Replacements in a minibinder against a divalent ion tolerance protein

The starting design is a 71-residue helical minibinder set against a mostly helical face of the divalent ion tolerance protein from Alphaproteobacteria.

Target: MSITTNFFLAYITTKNEEEALTLANFAVEKNLAACGNIFPKMKSVYKWNKKLQNDDETLLILKTNSSKYPLLKKLIKEKHSYEVPCILKIPIDDGNKEYLKWIDDSLI

Starting design: GPDPAGLSPRLRARLEAQVEDLRRWRRRLLAEGSEEGLEIAERFTDDRIYRYVTEDFFEDNRAEIEAERAQ

All structures and outcomes here are computed rather than measured, and real binding may differ.

The binder's first helix lays L22 and W25 against target K68 and L71, with D21 pairing with that lysine. From the second helix, E36 and I40 rest on target F26, and F44 in the following loop covers target L71, K74 and L75. The third helix brings D56 and D60 to target K89. Each mutant is made from, and compared with, the best design so far, the template.

The D21Y/S34E mutant is predicted to bind more weakly than the starting design. Y21 hydrogen-bonds to target N65 and the L107 backbone instead of S67, and gives up the salt bridge to target K68. In the loop after the first helix, E34 turns a hydrogen bond with target K30 into a salt bridge. Binder D56 also loses its salt bridges, so the cost may be lost charge pairing overall.

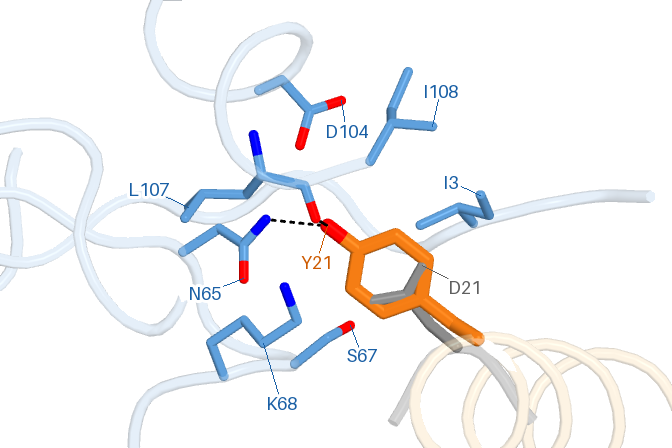
D21Y near target N65, S67, K68 and L107, with the old side chain gray, the new one orange and target residues blue. The close-ups each come from a single predicted structure, whose polar contacts are dashed; the description keeps to bonds found in a majority of the models.

The model estimates that Q18E/E36N greatly diminishes binding. Binder Q18, in the first helix, only grazes target S66 and S67, whereas E36 lies against target F26 and K30 and pairs with K79. Removing an acid beside these lysines could be costly, but the mutant cannot be placed reliably enough to tell.

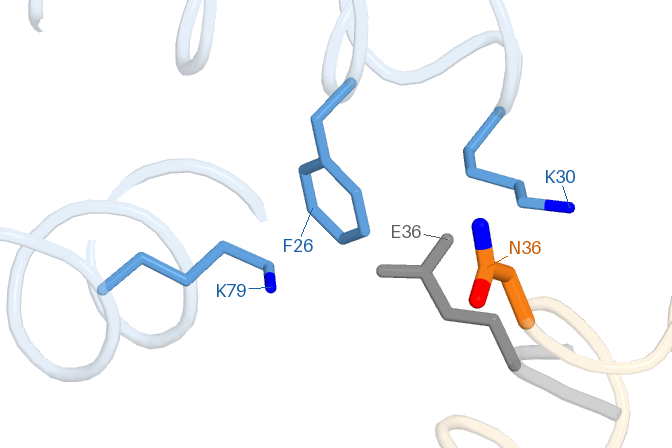
E36N beside target F26, K30 and K79.

The computed outcome of R28Q/E36L is a much less stable complex. In the template, R28 reaches from the first helix to hydrogen-bond to the backbone of target I108. Again no trustworthy pose emerges. Loss of the E36 charge is shared with the previous mutant, which makes it a suspect, though neither isolates it.

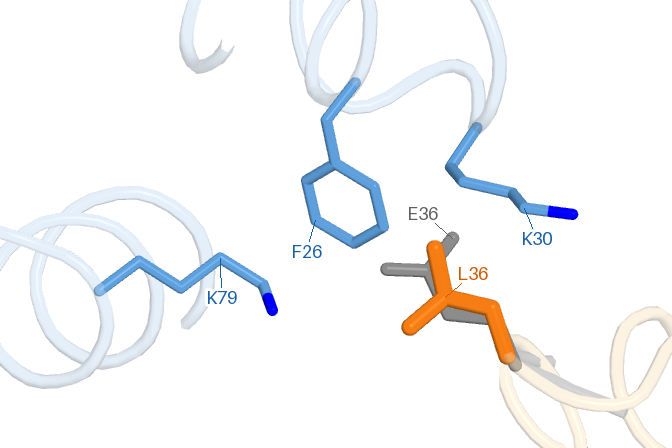
E36L beside target F26, K30 and K79.

Once A13L/Y52P is in the sequence, affinity is expected to be lower. Binder position 13, in the first helix, makes no lasting contact either way. Y52 leans on target K74, while the proline merely brushes target P70 and L71. Lacking a backbone amide hydrogen, it may also disturb the third helix.

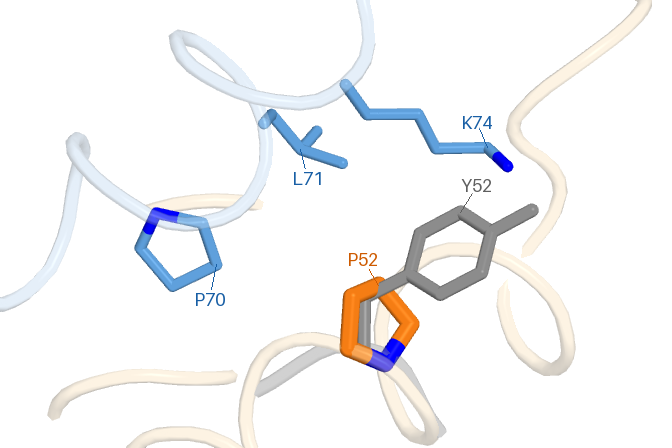
Y52P with target P70, L71 and K74.

Q18R/R43Y gives a worse predicted binder. It puts a positive charge near target S66 and S67 and removes the second-helix arginine that pairs with target E78. The mutant's placement is uncertain, so there are no new contacts to explain the result.

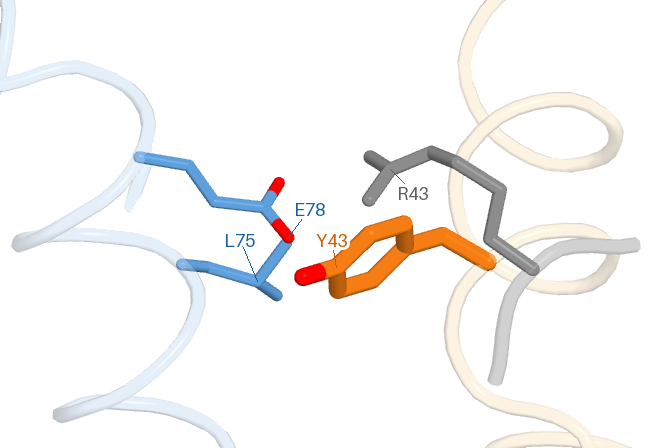
R43Y near target L75 and E78, with the mutant laid onto the template's pose.

The A17Y/I40F mutant is expected to bind far more weakly than the template. A17, in the first helix, has no consistent partner, while I40 sits on target F26 and L75. A rigid ring may be too bulky for that spot, but the model finds no dependable arrangement in which to check this.

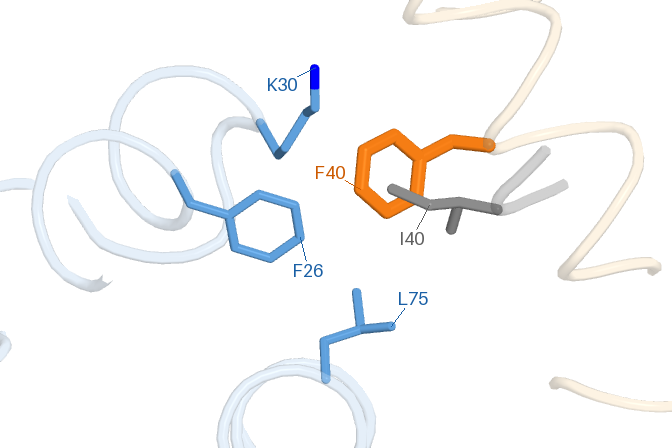
I40F beside target F26, K30 and L75.

By the model's estimate, L22A/R43M boosts binding, and this mutant becomes the template. A22 keeps target L71 but lets go of K68. M43 trades the salt bridge with target E78 for packing against L75 and E78. Elsewhere, binder S34 and D56 lose their links to target K30 and K73, respectively. A flexible nonpolar chain plausibly suits this edge of the target's leucine patch, although the smaller residue at 22 may contribute too.

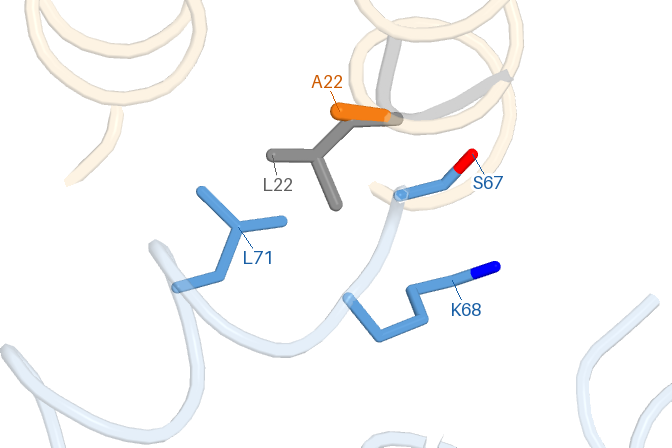
L22A facing target S67, K68 and L71.

The modelled outcome of G37S/I40L is a more stable complex, and both replacements are carried forward. In the second helix, G37 hardly reaches target K30, whereas serine hydrogen-bonds to it. L40 lies on target F26 and K30 as the template's isoleucine does, and binder M43 picks up target K74. The new bond may help, as may the greater helix propensity of both residues.

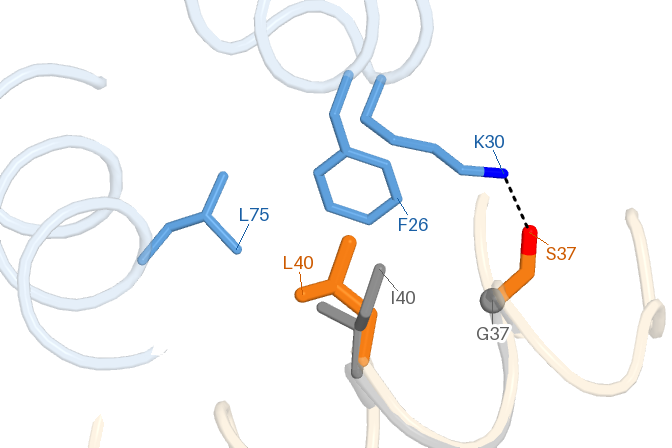
I40L and G37S against target F26, K30 and L75.

With D56I/D60E in the sequence, predicted affinity is much lower. I56 stays on target P70 and adds Y69, but cannot pair with K89. E60 preserves its own salt bridge to that lysine and extends to target F8. The added packing apparently does not pay for removing one of the two acids around K89, though the longer acid at 60 could share the blame.

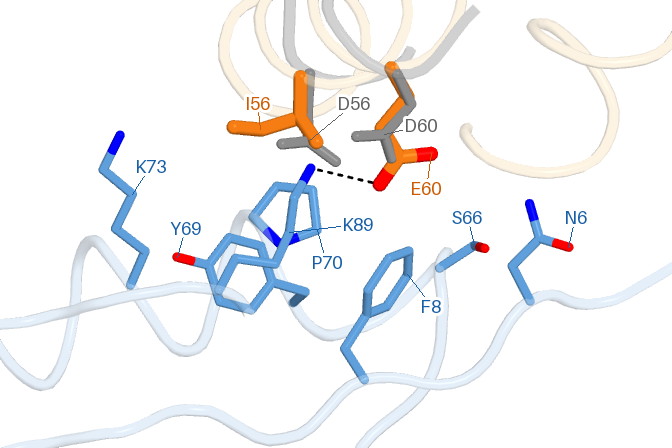
D56I and D60E among target F8, Y69, P70 and K89.

R28L/L29F makes a much worse binder in the model. L28 still touches target I108 but has no side-chain donor for the arginine's hydrogen bond. Next to it in the first helix, F29 settles against target K30, which L29 scarcely meets. The lost bond could matter, or the ring could crowd a lysine that already has several binder partners.

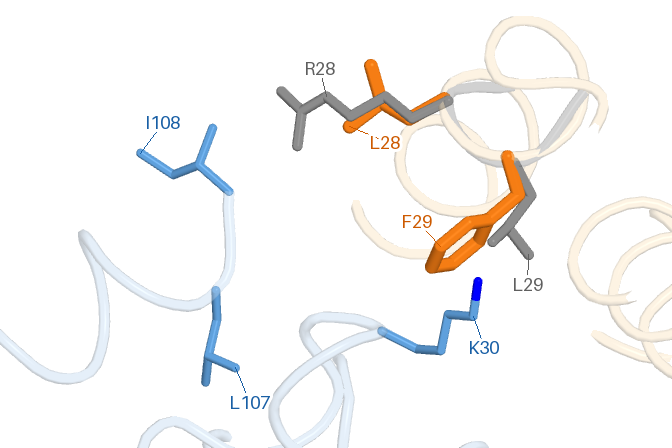
R28L and L29F near target K30, L107 and I108.

The Q18L/F44W mutant is predicted to show far weaker binding than the template. L18 covers target S66 and S67, where the glutamine rests on S66 alone. W44 meets the same target residues as F44, namely L71, K74 and L75, but binder M43 comes off target K74 and binder E36 comes off target F26. That pattern suggests the larger indole nudges the second helix out of place.

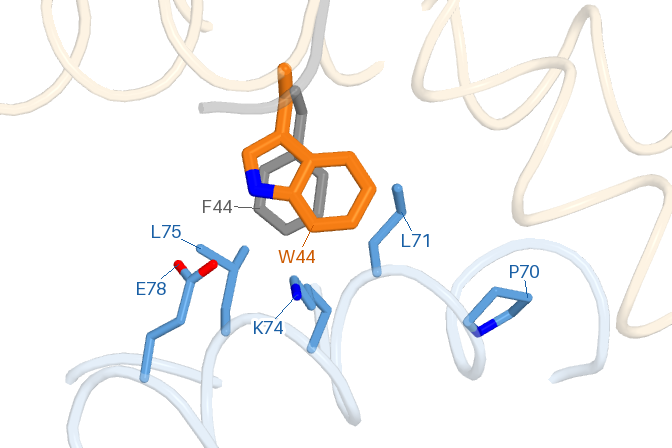
F44W over target L71, K74 and L75.

The model estimates that R14E/R28H leaves binding about where it is, and the template is retained. Early in the first helix, E14 all but loses the arginine's contact with target T4. H28 remains against target I108 without the backbone hydrogen bond, and binder E32 no longer pairs with target K30. These interactions seem dispensable, which shifts suspicion in R28L/L29F toward the phenylalanine.

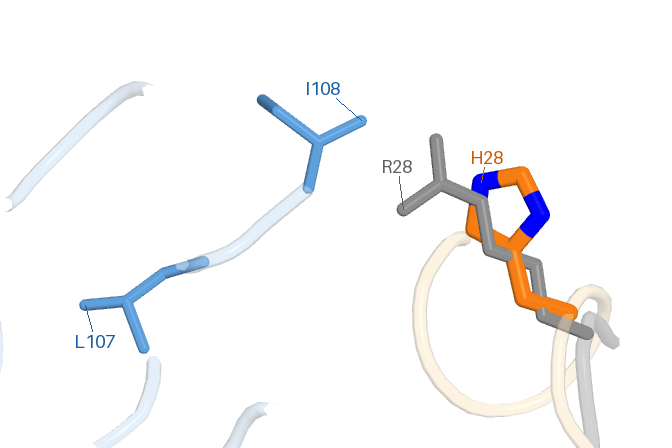
R28H beside target L107 and I108.

The predicted outcome of Q18E/L29Y is a strongly destabilized complex. E18 gains a hydrogen bond to target S66 and contact with S67, while Y29 lies along target K30 and hydrogen-bonds to its backbone. These gains do not explain the result. Both an acid at 18 and an aromatic at 29 have appeared in other badly weakened mutants, so either could be responsible.

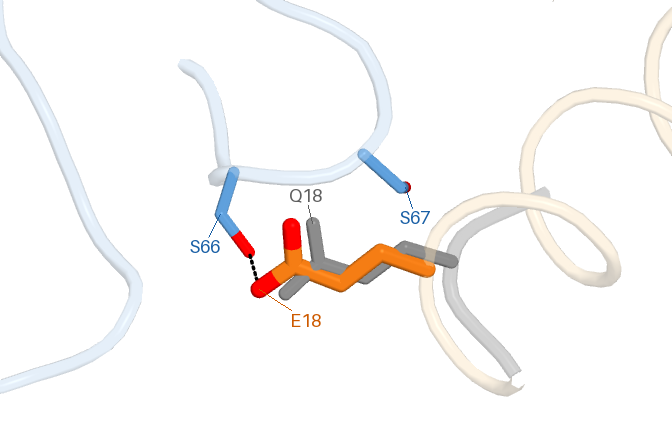
Q18E next to target S66 and S67.

Once W25F/M43L is introduced, computed affinity is lower. W25 does two jobs, lying across target L32, K68 and L71 and donating a hydrogen bond to the K30 backbone. Phenylalanine keeps the two leucines but loses K68 and has no ring donor. L43 retains target E78 but lacks the methionine's contact with K74. Both side chains may simply be too short for their sites.

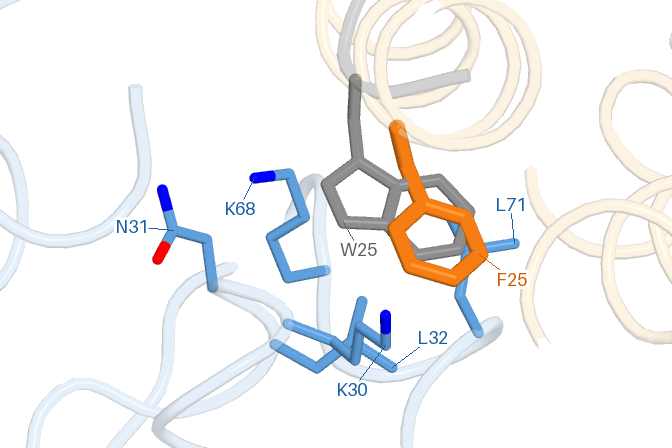
W25F among target K30, L32, K68 and L71.

D21N/F44I yields a poorer predicted binder. N21 hydrogen-bonds to target S67, which D21 only skims in this template. I44 holds on to target L75 alone, giving up L71 and K74, and binder E36 and M43 lose target F26 and K74, as they do with W44. With both a larger and a smaller residue appearing in weaker mutants, phenylalanine looks well sized here, although neither replacement is tested alone.

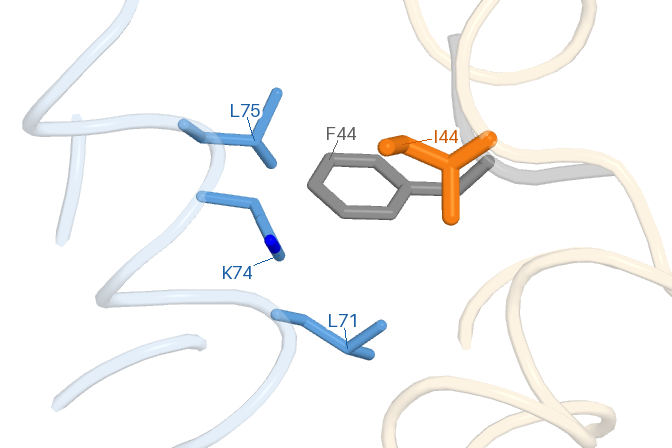
F44I facing target L71, K74 and L75.

The M43K/D56W mutant is expected to bind much more weakly than the template. K43 restores a salt bridge to target E78 but leaves K74. W56 spreads over target F8, S66, Y69, P70 and K89, in place of the aspartate's charge pair with K89. As with isoleucine at 56, a broader contact seems a poor exchange for the acid, and returning a charge to 43 may also cost something.

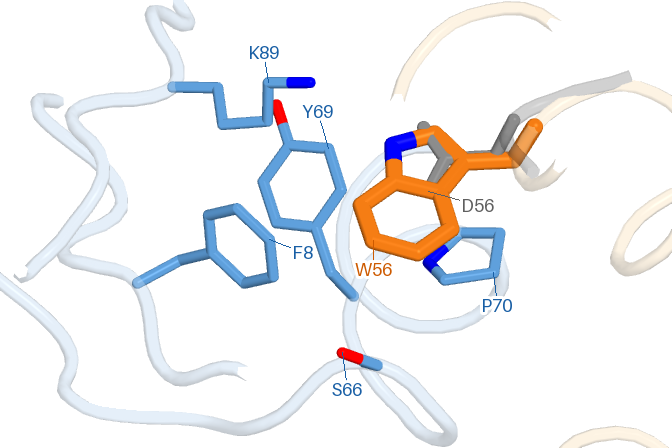
D56W with target F8, S66, Y69, P70 and K89.

In the model, R28G/L30I does not appreciably change binding, so the template stays. G28 gives up target I108 entirely, and position 30 of the binder's first helix has no regular contact with either side chain. Binder E32 again loses its salt bridge to target K30. Tolerance of both histidine and glycine argues that R28 contributes little.

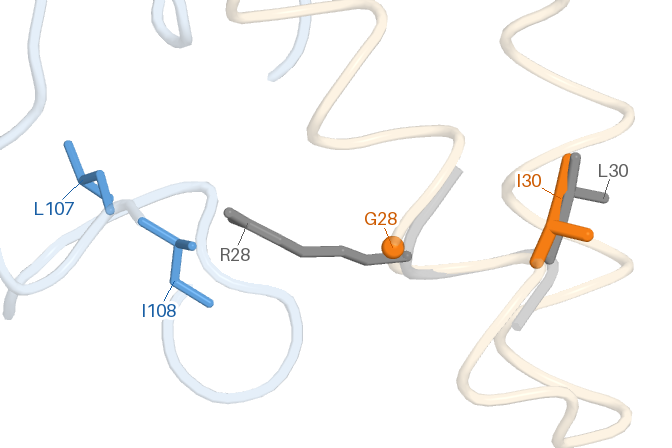
R28G and L30I, shown with target L107 and I108.

The computed outcome of Q18L/D46L is a stabilized complex, and this mutant becomes the template. L18 extends the glutamine's contact from target S66 to S67 as well, and nearby binder D21 closes in on S67 and regains its salt bridge to target K68. Position 46, in the third helix, has no persistent target contact before or after, so any effect there is presumably indirect. The leucine at 18 offers the more visible explanation, and its presence here points to the tryptophan as the likely liability in Q18L/F44W.

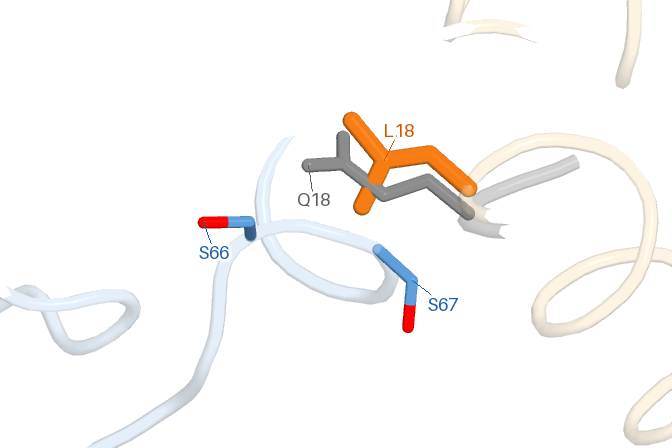
Q18L against target S66 and S67.

With V53L/D56Q in place, affinity is predicted to fall, and neither replacement is kept. In the third helix, L53 rests on target P70 and L71, where the valine only brushes S67 and P70. Q56 contacts target Y69 and P70 and hydrogen-bonds to K73, but the salt bridge to K89 is gone. Every neutral residue tried at 56 comes with a weaker prediction, which suggests that the charge matters, though a second replacement accompanies each.

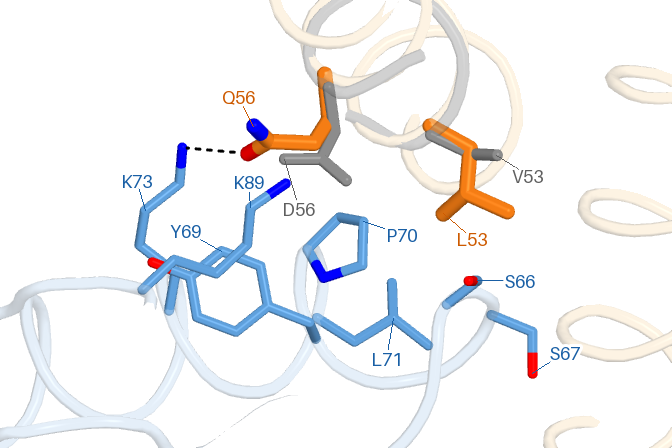
D56Q and V53L near target Y69, P70, L71, K73 and K89.

The best design overall carries Q18L/L22A/G37S/I40L/R43M/D46L. It is predicted to bind far better than the starting design, and its interface is modelled with confidence.

Final design: GPDPAGLSPRLRARLEALVEDARRWRRRLLAEGSEESLELAEMFTLDRIYRYVTEDFFEDNRAEIEAERAQ

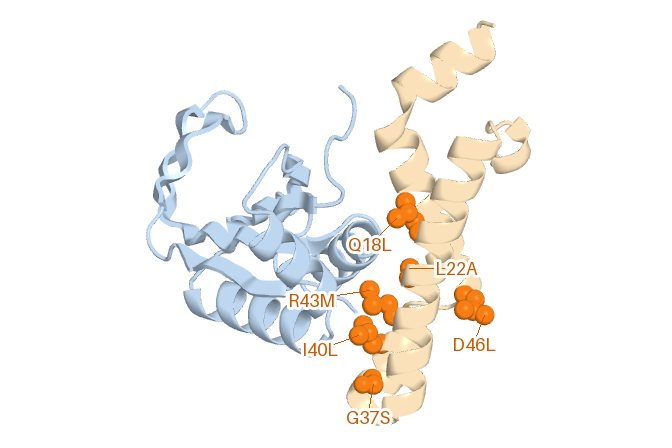
The whole final complex, with the target pale blue, the binder pale orange and the side chains that differ from the start as orange spheres.

Against this target, the predictions favor a closely fitted nonpolar center bordered by acids that meet the target's lysines. The center is binder W25, lying on target L32, K68 and L71 and hydrogen-bonding to the K30 backbone, together with binder F44 on target L71, K74 and L75. Around it they favor leucine at 40 on target F26, methionine at 43 across target K74 and E78, leucine at 18 over target S66 and S67, and tyrosine at 52 on target K74. Serine at 37 supplies a small hydrogen-bonding partner for target K30. Alanine at 22 and leucine at 46 belong to the favored combination, but all the gains come in pairs, so individual shares are unknown. The acids to keep are binder D21 at target K68, E36 at target K30, and D56 and D60 at target K89.

The predictions disfavor trading the acids at 21, 36 or 56 for neutral residues, even ones that touch more of the target. They also argue against shrinking W25, resizing F44, placing aromatic rings at 29 or 40, putting a charge at 18, and introducing proline into the third helix. Position 28, at the rim, appears to leave room for choice.